Researcher: The target is a head-tail joining protein, or possibly one domain of it: MTTEERLLEELTIDDFRNRLTILYPKAAIDSRGNEIISYREGPIVWAYVEVHATGMSTSNSESHITRKILLVFRYRTDLSPETHFRVNGEIYVPISPPTDACGRHKYTYVECVEEVKNL
The starting design is a nanobody: DVQLVESGGGLVQAGGSLRVSCAASGRGFSSRNLGWFRQAPGKEREFVAAINSSGGNTYYADSVKGRFTISRDSAKNTVYLQMNSLKPEDTAVYYCAAQYVYLRILHSDTDIYYYWGQGTQVTVSS
How does it sit?

Modeller: All structures and outcomes here are computed, so they are plausible but untested. Numbering is sequential along each chain, not by antibody convention. CDR3 dominates, pairing its backbone with target Thr58 and covering a largely nonpolar patch of Val93, Ile95, Pro97 and Val113. Binder Asp109 and Asp111 form salt bridges with target Lys68.

Researcher: What does the binder substitution I105S do?

Modeller: It scores above the start and is carried forward. Ile105 in CDR3 rests against target Ser57, Ser59 and Val116; serine only grazes them. A polar side chain may suit these hydroxyl-bearing neighbours better.

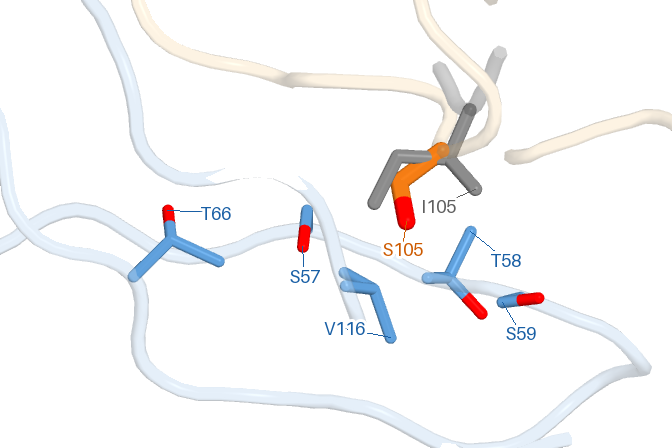
I105S beside target Ser57, Ser59 and Val116, with the old side chain gray, the new one orange and the target's residues blue. Throughout, dashed lines are the polar contacts of just the one model drawn; the text counts only contacts that most of the models share.

Researcher: And L106S with I112H?

Modeller: The pair scores far below the best design so far. Leu106 makes the backbone hydrogen bond to target Thr58, and Ile112 lies against target Lys68, Ile95 and Val113. The variant has no reliable placement; either lost hydrophobic side chain could be responsible.

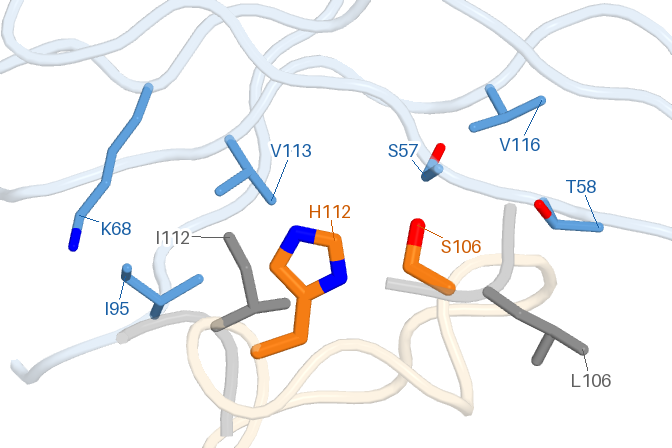
L106S and I112H with target Thr58, Lys68, Ile95 and Val113.

Researcher: What about Y100R and Y114M?

Modeller: That is computed to be strongly unfavorable. Both CDR3 tyrosines cover target Ser96 and Pro97, and aromatic rings pack well on proline. Arg100 instead hydrogen-bonds to the backbone of target Pro94 and Ile95, Met114 finds no lasting contact, and the binder shifts.

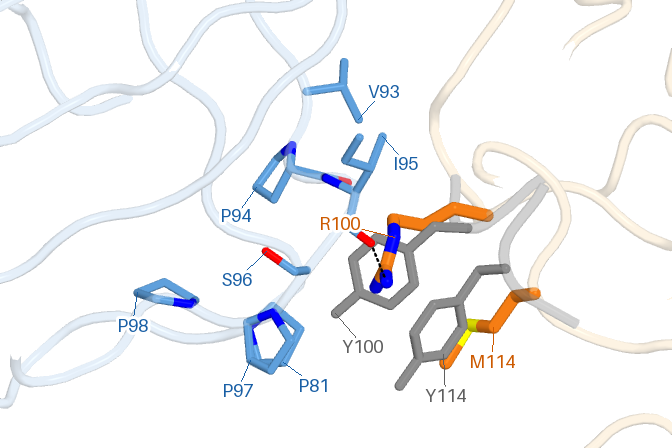
Y100R and Y114M near target Pro94, Ile95, Ser96 and Pro97.

Researcher: How do I112R and Y114D fare?

Modeller: They score far below the best design so far, with no dependable pose. Charges replace side chains that cover target Ile95, Val113 and Pro97, where burying them is probably costly.

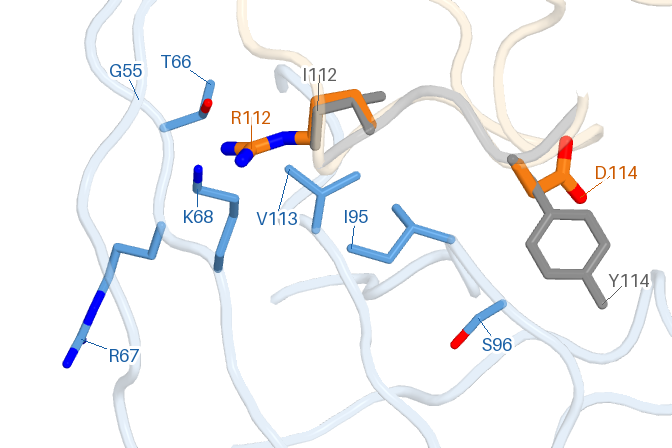
I112R and Y114D, laid onto the earlier pose, with target Lys68, Ile95 and Val113.

Researcher: Suppose Y100R comes with Y59M.

Modeller: This round is also computed to be very unfavorable. Tyr59 in CDR2 leans on target Thr58, and Tyr100 spans target Pro81 and Pro94 through Pro97. With both rings gone the placement is uncertain, and I cannot separate their effects.

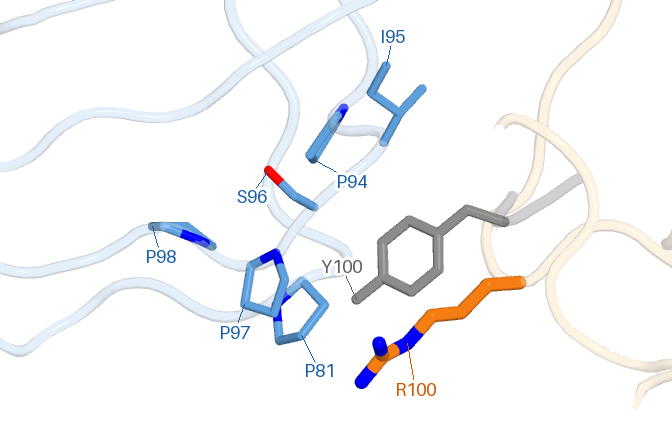
Y100R with target Pro81, Pro94 and Pro97.

Researcher: What happens with R27S and S105Q?

Modeller: Together they score above the best design so far, and both stay. Position 27 in CDR1 makes no steady contact either way. Gln105 reaches target Ser57, Glu115 and Val116, which suggests that added length helps a polar residue here, though R27S may contribute.

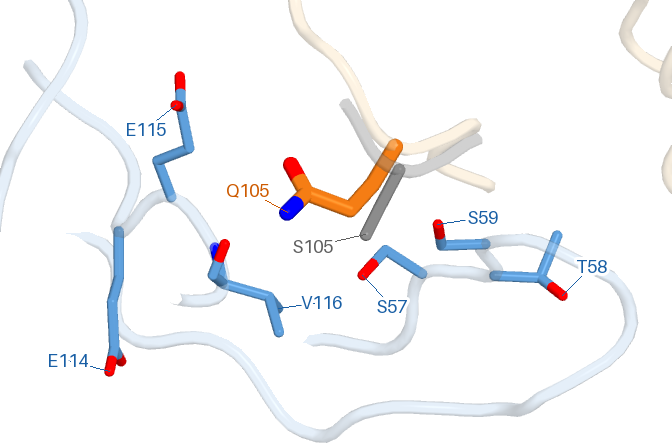
S105Q with target Ser57, Glu115 and Val116.

Researcher: And Q105Y with D111Y?

Modeller: The result is computed to be highly unfavorable. Tyr105 adds hydrogen bonds to target Glu115 and Val116. Tyr111 packs against target Lys68 and Ile95 but cannot form aspartate's salt bridge, and binder Ile112 loses those same partners. That disruption may outweigh the new bonds.

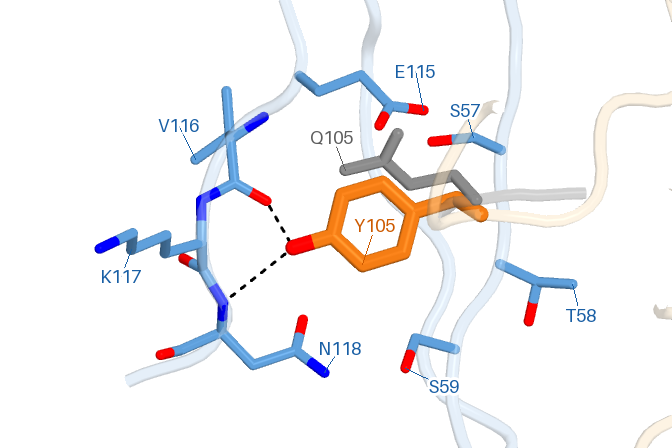
Q105Y with target Ser57, Ser59, Glu115 and Val116.

Researcher: What do Y102L and L106H do?

Modeller: They score well below the best design so far, by a large margin. Position 102 just brushes target Val93 either way. His106 gives up the Thr58 backbone pairing for target Thr66, Val113 and Glu114, while binder Tyr59, Gln105 and His107 lose hold of target Thr58 or Ser57. Leucine probably helps seat the loop along that strand.

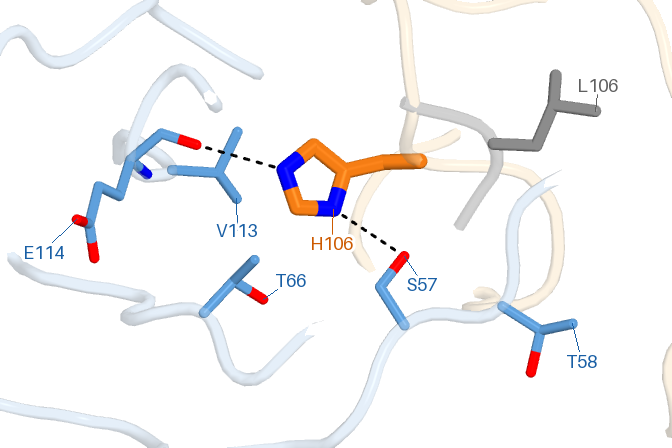
L106H with target Thr58, Thr66, Val113 and Glu114.

Researcher: Does V101L alone matter?

Modeller: It scores about level, so valine stays. Leucine keeps valine's contacts with target Pro81 and Glu82 and adds Val93 and Pro94, but the extra packing brings no predicted gain.

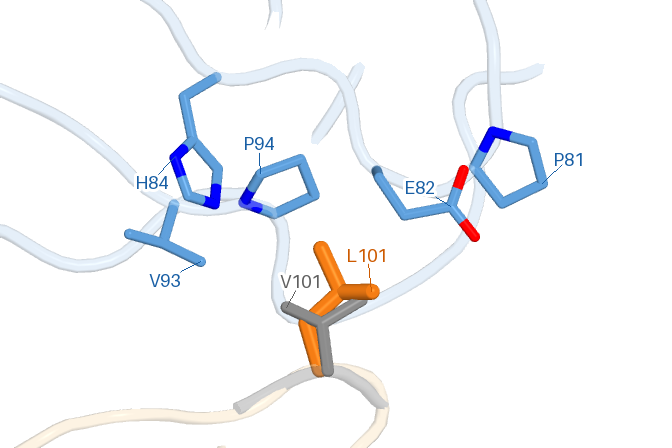
V101L with target Pro81, Glu82, Val93 and Pro94.

Researcher: How about L103F and S108F?

Modeller: This pair is computed to be unfavorable. Phe103 adds target Ile95 to leucine's partners, Val93 and Val113. Phe108 spreads across target Met56, Ser57 and Thr58, where serine scarcely reaches Met56. The contacts do not explain the decline.

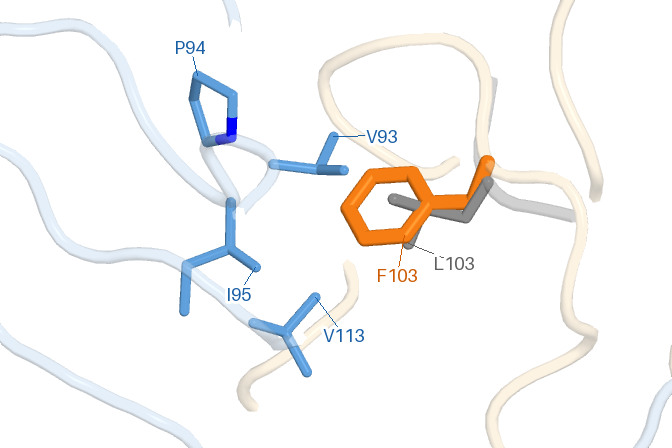
L103F with target Val93, Ile95 and Val113.

Researcher: And Y100F with Y114K?

Modeller: That variant scores far below the best design so far. Phe100 keeps tyrosine's contacts, whereas Lys114 leaves target Ser96 and only skims Pro97. Losing the ring at 114 is the likelier cause.

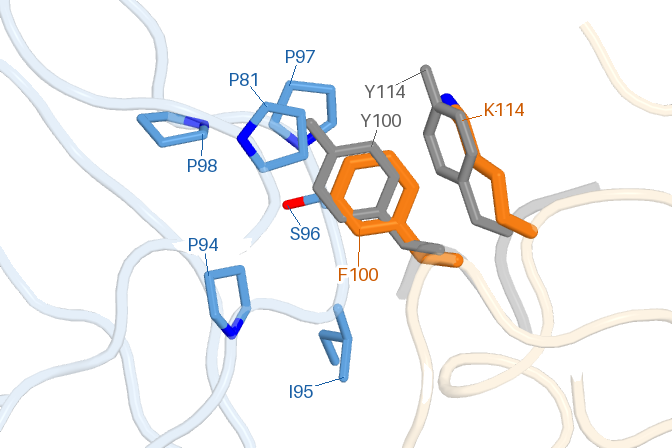
Y100F and Y114K with target Pro81, Ser96 and Pro97.

Researcher: What comes of Y59W and Y100G?

Modeller: They are computed to be favorable, and both are kept. Trp59 still rests on target Thr58, while Gly100 gives up the ring's packing and hardly reaches target Val93. The binder shifts and CDR1 engages: Ser27 meets target Ile37, Gly28 pairs backbones with target Glu35, and Arg32 forms a salt bridge with target Glu82. Some CDR3 contacts go, including Val101 on target Pro81. Removing the ring may permit this fit, but neither substitution appears alone.

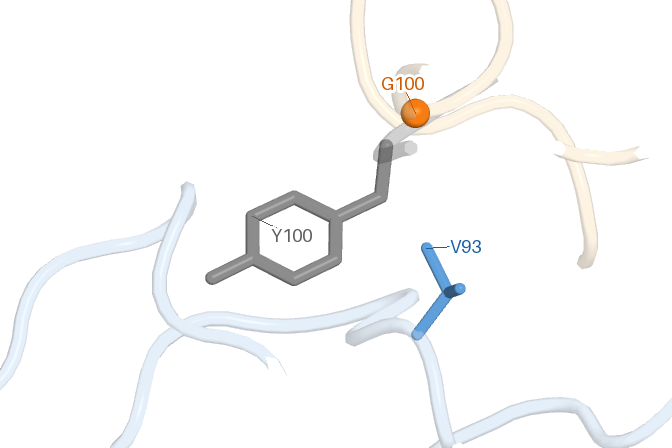
Y100G beside target Val93, with the old binder laid onto the new pose.

Researcher: What about G100P and R104Q?

Modeller: Those score far below the best design so far. Pro100 presses on target Val93, and Gln104 keeps arginine's backbone bond to target Glu115, but binder Ile112 loses target Lys68. Proline may constrain the loop, or the positive charge near Glu115 may be missed.

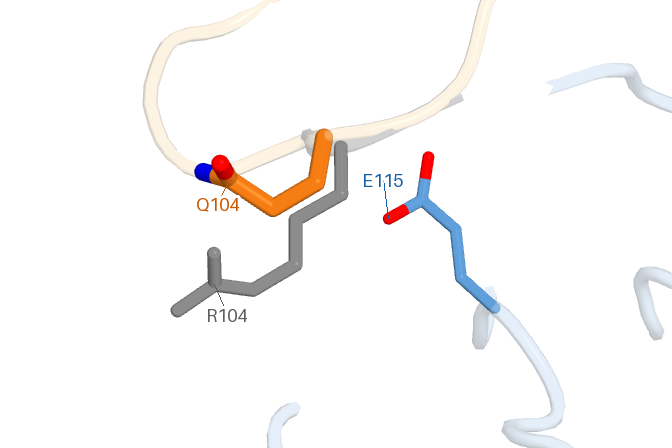
R104Q with target Glu115.

Researcher: And Y102V with H107S?

Modeller: The combination is computed to be strongly unfavorable, without a trustworthy pose. Tyr102 now lies against target Ile37 and Tyr39 and hydrogen-bonds to the Ile37 backbone. His107 contacts target Ser57 and Thr66 and bonds to Glu115. The shorter replacements probably cannot reach these partners.

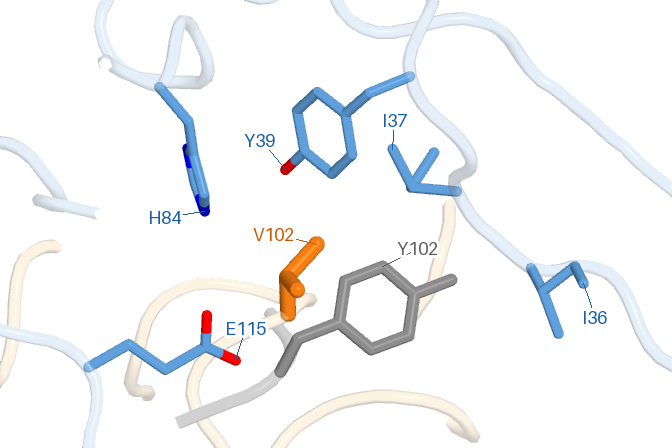
Y102V with target Ile37 and Tyr39.

Researcher: How do V101Y and L103S do?

Modeller: They score far below the best design so far. Val101 sits against target Tyr39, and Leu103 against target Val93, Val113 and Glu115. No convincing placement emerges; tyrosine may crowd its site, or serine may leave nonpolar surface uncovered.

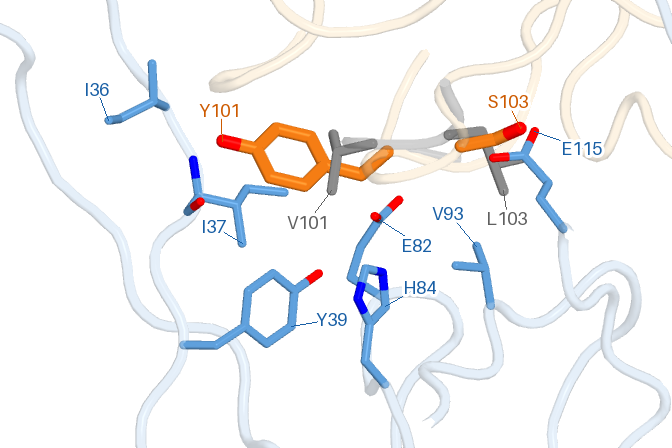
V101Y and L103S, laid onto the earlier pose, with target Tyr39, Val93 and Glu115.

Researcher: Which design comes out best overall?

Modeller: The one carrying R27S, Y59W, Y100G and I105Q, which scores far above the start and has a confidently predicted interface: DVQLVESGGGLVQAGGSLRVSCAASGSGFSSRNLGWFRQAPGKEREFVAAINSSGGNTWYADSVKGRFTISRDSAKNTVYLQMNSLKPEDTAVYYCAAQGVYLRQLHSDTDIYYYWGQGTQVTVSS

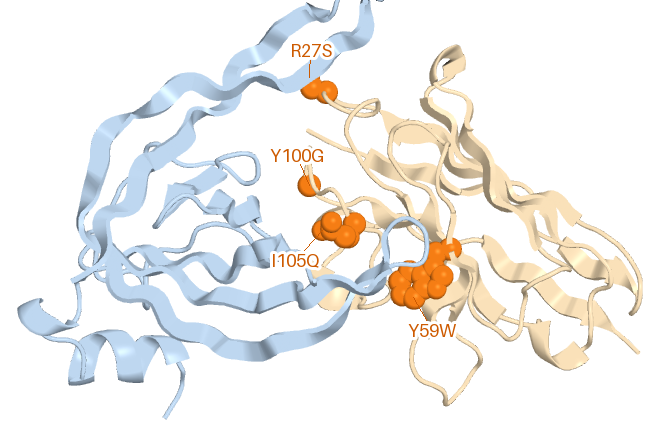
The final complex, with the target pale blue, the binder pale orange and side chains that differ from the start as orange spheres.

Researcher: So what does this target want from a binder?

Modeller: The predictions favor hydrophobic Leu103 and Ile112 over target Val113, Tyr114 on target Pro97, and Tyr102 against target Ile37 and Tyr39. Along the target's Ser57 to Ser59 strand, they favor polar Gln105 and His107, backbone pairing from Leu106, and aromatic Trp59. Acidic residues at binder 109 and 111 complement target Lys68, and glycine at 100 accompanies the added CDR1 contacts. They argue against charged or small polar replacements over the nonpolar patch, losing a Lys68 salt bridge, and adding bulk merely for more contact. Most substitutions come in pairs, so these individual preferences remain inferences.